Reading a Designed Interface: Questions on a Helical Binder for a DUF306 Protein

The target is a DUF306 domain-containing protein from the bacterium Laribacter. The site is mostly a strand surface. Its target residues Leu44, Met45, Leu47, Phe60, Pro63 and Met77 are nonpolar, Tyr52 adds an aromatic ring, and Lys35, Thr43, Gln50, Thr54 and Lys59 bring polar or charged groups. Loops supply Gln33, Gly34, Asp48 and Met128 at the edges.

Target sequence: MFKLSSLMLAAATSLLVTACATPGGQVASPLPQGKWSGPDGLTLMILDGQLYATTPCVKFGGPVGMQDGRLVTGSLMRTELGCQTHEAAAENALVGFFESSPAILRSGQNAMTLSSGTASMSFTRAPM

The binder is a 64-residue helical miniprotein. Its third helix supplies most of the starting interface. There, binder Phe42 lies against target Thr43, Leu44, Met45, Tyr52, Ala53 and Thr54, while binder Tyr43 touches Tyr52 and Lys59. Helix 4 adds Leu55 and Tyr58 near target Met128, and helix 2 adds Asn29 against target Met77.

Starting binder sequence: SEEEERLVRLFERHYPREFRRFRREMRRNGATTAAVLAGFYFYFPVDEEARRAFLRWYRRLRRQ

Modelled complex:
Amino acid sequence: MFKLSSLMLAAATSLLVTACATPGGQVASPLPQGKWSGPDGLTLMILDGQLYATTPCVKFGGPVGMQDGRLVTGSLMRTELGCQTHEAAAENALVGFFESSPAILRSGQNAMTLSSGTASMSFTRAPM
Amino acid sequence: SEEEERLVRLFERHYPREFRRFRREMRRNGATTAAVLAGFYFYFPVDEEARRAFLRWYRRLRRQ
Repeated sequence: MFKLSSLMLAAATSLLVTACATPGGQVASPLPQGKWSGPDGLTLMILDGQLYATTPCVKFGGPVGMQDGRLVTGSLMRTELGCQTHEAAAENALVGFFESSPAILRSGQNAMTLSSGTASMSFTRAPM
Repeated sequence: SEEEERLVRLFERHYPREFRRFRREMRRNGATTAAVLAGFYFYFPVDEEARRAFLRWYRRLRRQ
């Protein structure tokens, strides 16, 4: 009973496997690769499955992927650059926003918005 | 790749203490060589030679 259905699925699977064998072998990430400028001096770079981010007072980053249109990170490493005590809550909220797996909403090649459902941040592409 | 290794040697020559320390931290967390190079470029001010070498390598990656 299932043999005819398997033949149709096998043909489709063959084409997908061929497409997946693209030369280069690198992670061809659907992630928004490159450098991005955000609010309040936030700058991001996404390259080769890694997120790099900085504000005037903190550096943070780590592995990053995309799942179901969301930016998914592991635990982010962070290094303080001189945040004042009153900046700590905002810094923690910023890192927590990225750890919340925000949705990626692109607007062309040079703009995107990250949205957690309760907060959002808009980015424009920056020179590398 | 050979361009990657060349860039590693350039960063090691120009920033021996800073780059070695950064690489050790990143590798402790499982980072690839590419991730180390990109992270160093992004987080640290680098000289013009290092910037041009990085951008040449980055353009090659983007084409793949």

Every structure and every change in binding below comes from a computational model judging predicted interfaces; nothing has been measured. Each candidate is compared with the reference, the best design so far, and replaces it only if predicted to bind better. An arrow marks a mutation, old residue first.

1. Does combining Phe42→Met with Arg56→Ala make the binder bind the target better?
Result: No, it is predicted to bind worse, and the starting design stays the reference. On helix 3, Met42 keeps most of Phe42's contacts but loses target Ala53. Arg56, on helix 4, has no steady target contact before or after. The pose shifts, and binder Leu61 now reaches target Leu47. The lost contact is small, so the contacts explain the result only in part, and the pair does not show which mutation matters.

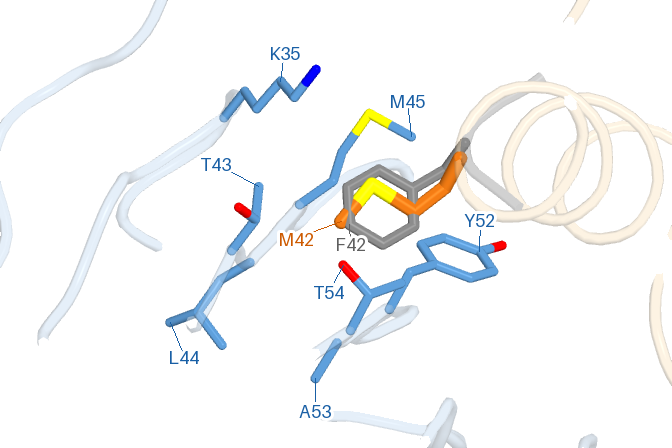
Close-up of Phe42→Met, with the old side chain in gray, the new one in orange and target residues, including Met45, Tyr52 and Ala53, in blue. In every panel, a dashed line is a polar contact in that particular model; a bond that most other predictions lack is treated as absent in the text.

2. Is Phe42→Met alone harmful or helpful to the complex with the target?
Result: Harmful, according to the model, so the reference is unchanged. Met42 touches the same six target residues as Phe42: Thr43, Leu44, Met45, Tyr52, Ala53 and Thr54. The pose shifts again, and binder Leu61 again gains target Leu47. The contacts do not explain the loss. What the trial does show is that this mutation is enough by itself to weaken predicted binding.

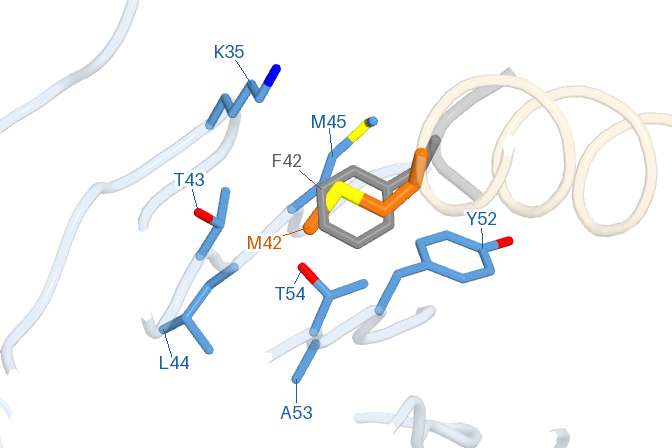
Close-up of Phe42→Met as a single mutation, with target residues including Leu44, Met45 and Tyr52.

3. Is the interaction with the target likely to be reinforced by Ala38→Ile together with Leu55→Asp?
Result: No, it is likely undermined, and by a large margin in the prediction; the reference stays. In the reference, Ala38 on helix 3 sits against target Leu47 and Tyr52, and Leu55 on helix 4 against target Met128. The model finds no reliable placement for the double mutant, so its new contacts are unknown. One plausible reason is that Asp55 brings a negative charge to nonpolar Met128, but the larger Ile38 could also contribute.

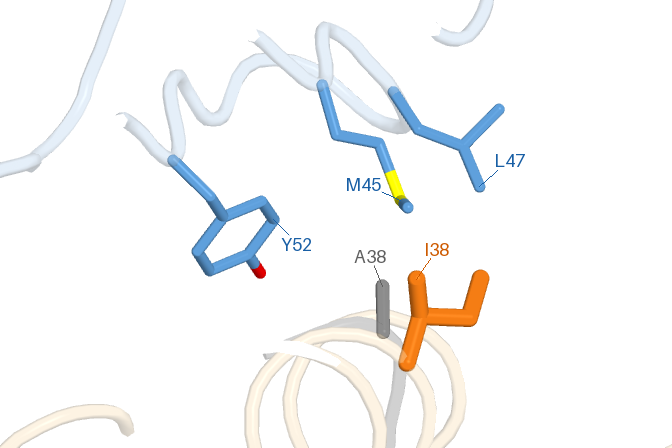
Close-up of Ala38→Ile, with target residues Met45, Leu47 and Tyr52.

4. Is binding to the target preserved, improved, or reduced following Val36→Ile?
Result: Preserved, as far as the model can tell, and the reference is kept. Residue 36 is on helix 3 but has no steady contact with the target, either as Val or as Ile. The pose moves somewhat without a clear effect on predicted binding. Ile is only slightly larger than Val and equally nonpolar, so a neutral result away from the contact surface is unsurprising.

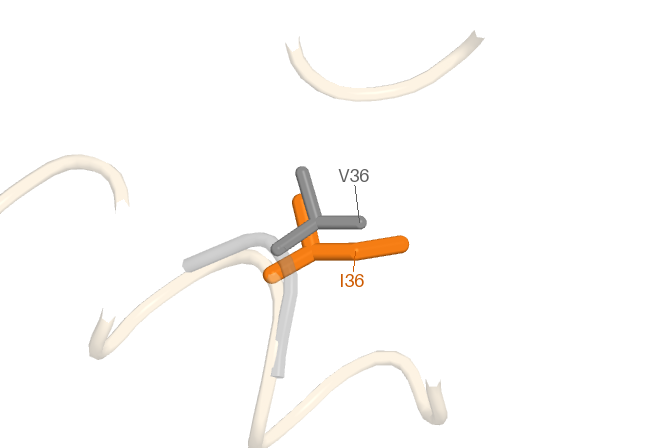
Close-up of Val36→Ile, where no target residue is close enough to be drawn.

5. Is the variant carrying Phe42→Leu and Tyr43→Phe worth synthesizing if my goal is tighter binding?
Result: Yes, likely worth it: predicted binding is far better, and this candidate becomes the new reference. On helix 3, Leu42 keeps target Met45, Tyr52 and Thr54 but gives up Thr43, Leu44 and Ala53. Tyr43 had touched Tyr52 and Lys59, and its side chain had hydrogen-bonded to the backbone of target Phe60. Phe43 loses that bond but touches Tyr52, Thr54, Lys59 and Phe60, and its own backbone hydrogen-bonds to Lys59.

The pose also shifts. Binder Met26 gains target Tyr52, Ala31 gains Gln50, and Thr32 hydrogen-bonds to Asp48, while Ala38 loses Tyr52 and Tyr58 loses Leu47. The wider nonpolar contact of Phe43 may help, but the two mutations are not separated.

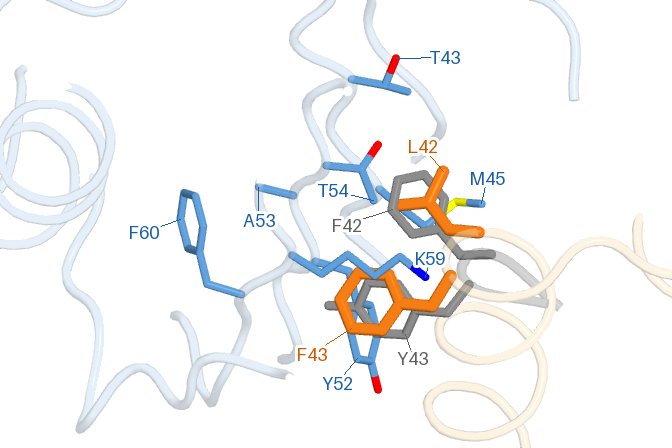
Close-up of Phe42→Leu and Tyr43→Phe, with target residues including Met45, Tyr52, Lys59 and Phe60.

6. Does adding Ala34→Leu and Phe43→Tyr make the binder bind the target better?
Result: No, the model expects far worse binding, and the reference stays. Ala34, at the start of helix 3, only grazes target Leu47 and Asp48, while Phe43 lies among Tyr52, Thr54, Lys59 and Phe60. No trustworthy pose emerges for the double mutant. Leu34 adds bulk and Tyr43 restores a polar hydroxyl; either could disturb the fit, and this trial cannot say which does.

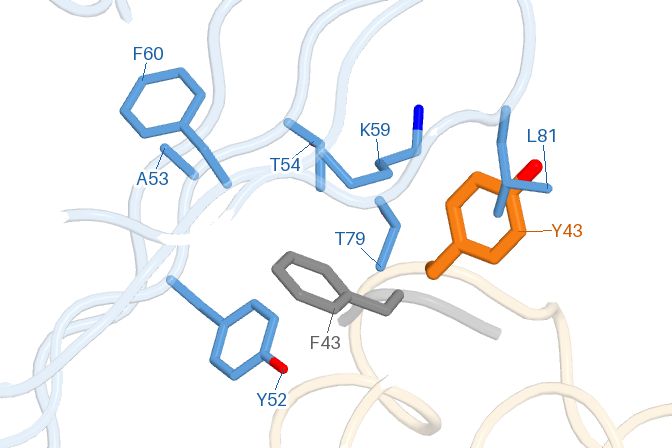
Close-up of Phe43→Tyr, with target residues including Tyr52, Thr54, Lys59 and Phe60.

7. Is the pair Leu42→Trp and Leu55→Ile harmful or helpful to the complex with the target?
Result: Harmful, and strongly so in the prediction; the reference is retained. Leu42 touches target Met45, Tyr52 and Thr54, and Leu55 touches target Met128. The model cannot place the double mutant with confidence. Trp is much larger than Leu and may not fit at position 42, whereas Ile is close to Leu in size. Still, the mutations were made together, so the blame remains unassigned.

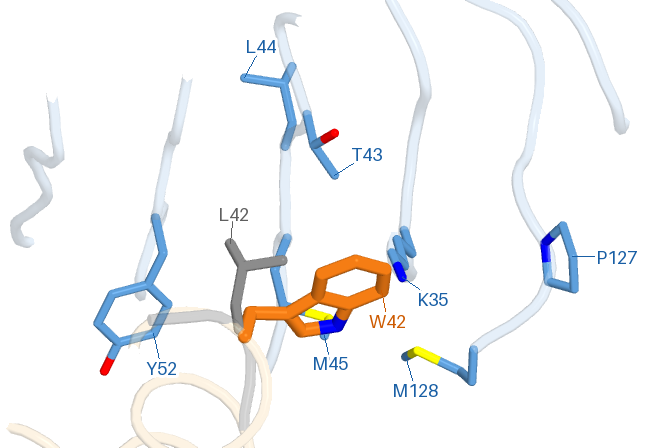
Close-up of Leu42→Trp, laid onto the earlier design's pose, with target residues including Met45, Tyr52 and Met128.

8. Is the interaction with the target likely to be reinforced by Phe43→His?
Result: No, it is likely undermined, with a large predicted loss, so the reference does not change. Phe43 touches target Tyr52, Thr54, Lys59 and Phe60, and its backbone hydrogen-bonds to Lys59. With His there, no dependable pose is found. His is also aromatic, but it is smaller and more polar than Phe, which probably suits this largely nonpolar contact poorly. As a single mutation, it accounts for the whole result.

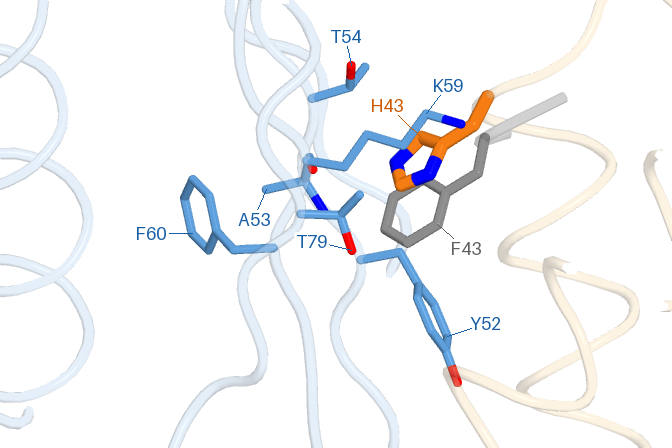
Close-up of Phe43→His, with target residues including Tyr52, Thr54, Lys59 and Phe60.

9. Is binding to the target preserved, improved, or reduced following Leu61→Tyr?
Result: Improved, by a plain margin in the prediction, and this candidate becomes the reference. Residue 61 lies near the end of helix 4. Both Leu61 and Tyr61 rest on target Leu47, but with Tyr61 in place, neighboring binder Tyr58 touches Leu47 too. Tyr brings both an aromatic ring and a polar hydroxyl, which may suit this edge of the site; the trial does not show which feature matters.

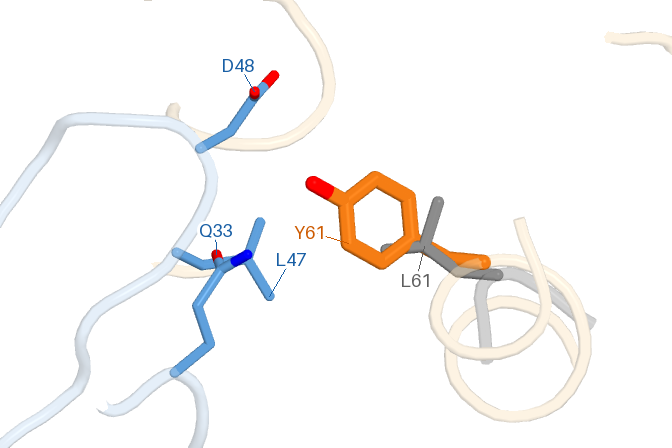
Close-up of Leu61→Tyr, with target residues Gln33, Leu47 and Asp48.

10. Is the Arg21→Tyr variant worth synthesizing if my goal is tighter binding?
Result: Probably not; predicted binding looks unchanged, and the reference stays. Residue 21, on helix 2, has no steady contact with the target as Arg or as Tyr. Replacing a long charged side chain with an aromatic one is a considerable chemical change, so the neutral prediction suggests that this position lies outside the working interface.

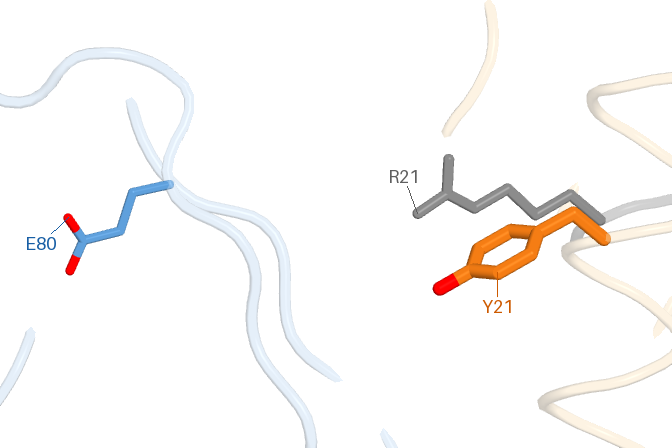
Close-up of Arg21→Tyr, with target residue Glu80.

11. Does Phe43→Trp make the binder bind the target better?
Result: No, predicted binding stays about the same, and the reference is kept. Trp43 still touches target Tyr52, Lys59 and Phe60 and adds Met77, but it loses Thr54 and the backbone hydrogen bond to Lys59. Its side chain instead hydrogen-bonds to the backbone of target Ala53. Nearby, binder Met26 gains Met77 and Leu42 gains Ala53. The gains and losses may simply offset each other in this large, mainly nonpolar aromatic pair.

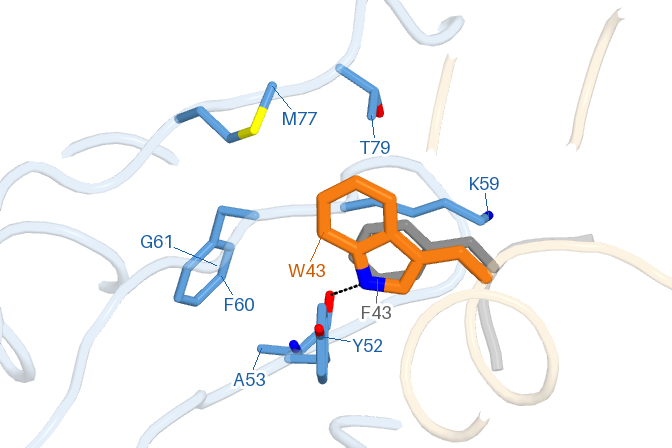
Close-up of Phe43→Trp, with target residues including Tyr52, Ala53, Phe60 and Met77.

12. Is the combination of Tyr58→Met and Tyr61→Phe harmful or helpful to the complex with the target?
Result: Harmful, with a large predicted loss, and the reference remains. Both residues are on helix 4: Tyr58 touches target Leu47 and Met128, and Tyr61 touches Leu47. The double mutant has no pose the model trusts. Both mutations remove a hydroxyl, and Met58 also gives up an aromatic ring. Any of these losses might contribute, but the pair does not separate them.

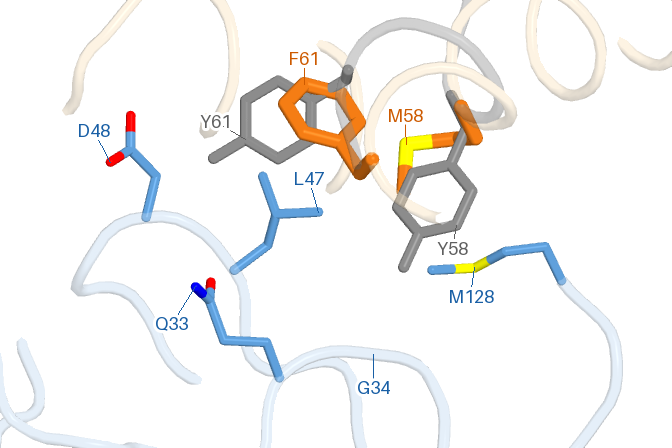
Close-up of Tyr58→Met and Tyr61→Phe, laid onto the earlier design's pose, with target residues including Leu47, Asp48 and Met128.

13. Is the interaction with the target likely to be reinforced by Arg21→Gln?
Result: No, it is likely left as is, and so is the reference. Gln21, like Arg21 before it, makes no steady contact with the target. The mutation removes a positive charge from helix 2 but keeps a polar side chain. With no contact to gain or lose, a flat prediction is reasonable.

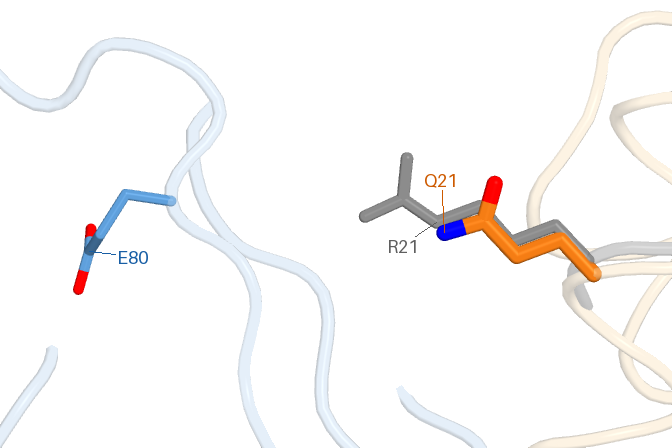
Close-up of Arg21→Gln, with target residue Glu80.

14. Is binding to the target preserved, improved, or reduced following Tyr61→Phe alone?
Result: Reduced, by a plain margin in the prediction, so the reference stands. Phe61 keeps target Leu47 and adds Asp48, while binder Glu25 and Met26 both gain target Met77. The longer contact list does not explain the loss. Since Phe is Tyr without its hydroxyl, that polar group probably suits this edge, although the model shows no hydrogen bond from Tyr61 to the target.

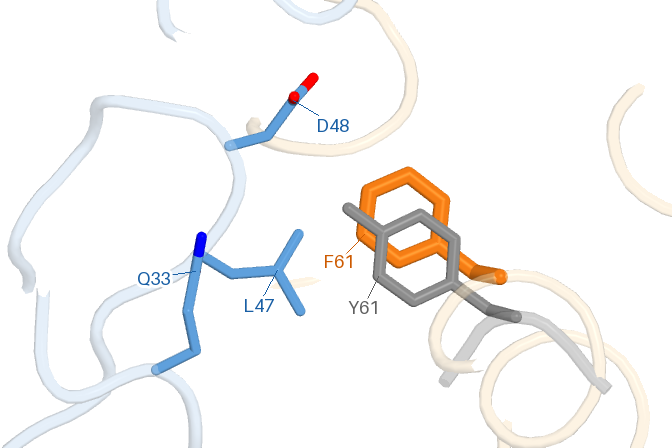
Close-up of Tyr61→Phe, with target residues Gln33, Leu47 and Asp48.

15. Is the Met26→Gln variant worth synthesizing if my goal is tighter binding?
Result: Yes, likely worth it: predicted binding improves plainly, and this candidate becomes the reference. Met26, on helix 2, touches target Tyr52. Gln26 keeps that contact and adds a hydrogen bond to Tyr52, while binder Leu42 gains target Thr43. Gln is similar in length to Met but polar, so it can probably pair with the Tyr hydroxyl in a way Met cannot match well.

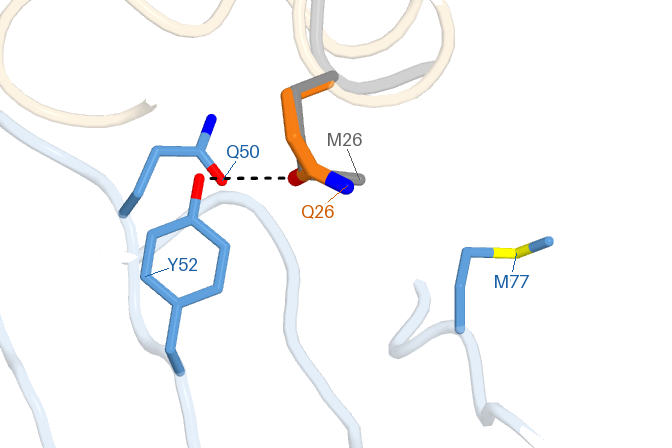
Close-up of Met26→Gln, with target residues Gln50, Tyr52 and Met77.

16. Does joining Thr32→Ile with Ala34→Asp make the binder bind the target better?
Result: No, it is predicted to bind far worse, and the reference is unchanged. Thr32, in the loop before helix 3, touches and hydrogen-bonds to target Asp48; Ala34 lies just within reach of Leu47 and Asp48. The double mutant yields no reliable pose. Ile32 has no polar side-chain group to replace Thr's, and Asp34 would bring a negative charge near negative Asp48. Both are plausible causes, but neither is isolated.

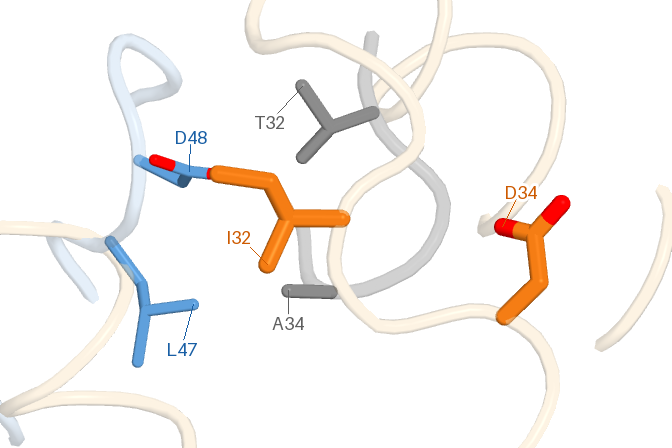
Close-up of Thr32→Ile and Ala34→Asp, laid onto the earlier design's pose, with target residues Leu47 and Asp48.

The overall best is the candidate from question 15. It carries Met26→Gln, Phe42→Leu, Tyr43→Phe and Leu61→Tyr, and is predicted to bind far better than the starting design.

Final binder sequence: SEEEERLVRLFERHYPREFRRFRREQRRNGATTAAVLAGFYLFFPVDEEARRAFLRWYRRYRRQ

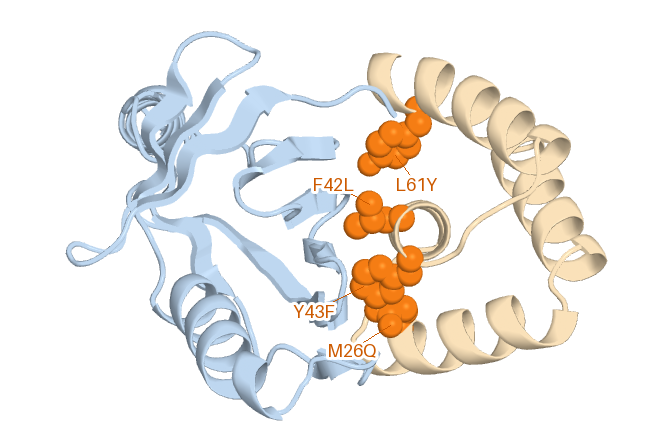
The whole final complex, with the target in pale blue, the binder in pale orange and the side chains that differ from the start as orange spheres.

What does this target want from a binder? The predictions favor a nonpolar center on helix 3. Position 43 carries much of it, facing target Tyr52, Lys59 and Phe60: Phe or Trp serves about equally well, and His is strongly disfavored. Tyr looks less suitable there, but it was never tested alone. At position 42, Leu belongs to the best design, Met in place of the original Phe is unfavorable, and Trp is suspect because it failed only as part of a pair.

Around that center, the predictions favor polar groups where they can find partners. Gln26 suits target Tyr52 better than Met does. Tyr61 beats both Leu and Phe beside target Leu47, so neither nonpolar bulk nor an aromatic ring is enough by itself. Thr32 appears useful beside target Asp48, and a negative charge at position 34 is best avoided, though those two lessons come from one combined trial. Near target Met128, Leu55 and Tyr58 are sensible to keep, since every candidate that changed either fared badly, always alongside another mutation. Positions 21 and 36 appear tolerant, so they offer little leverage on binding.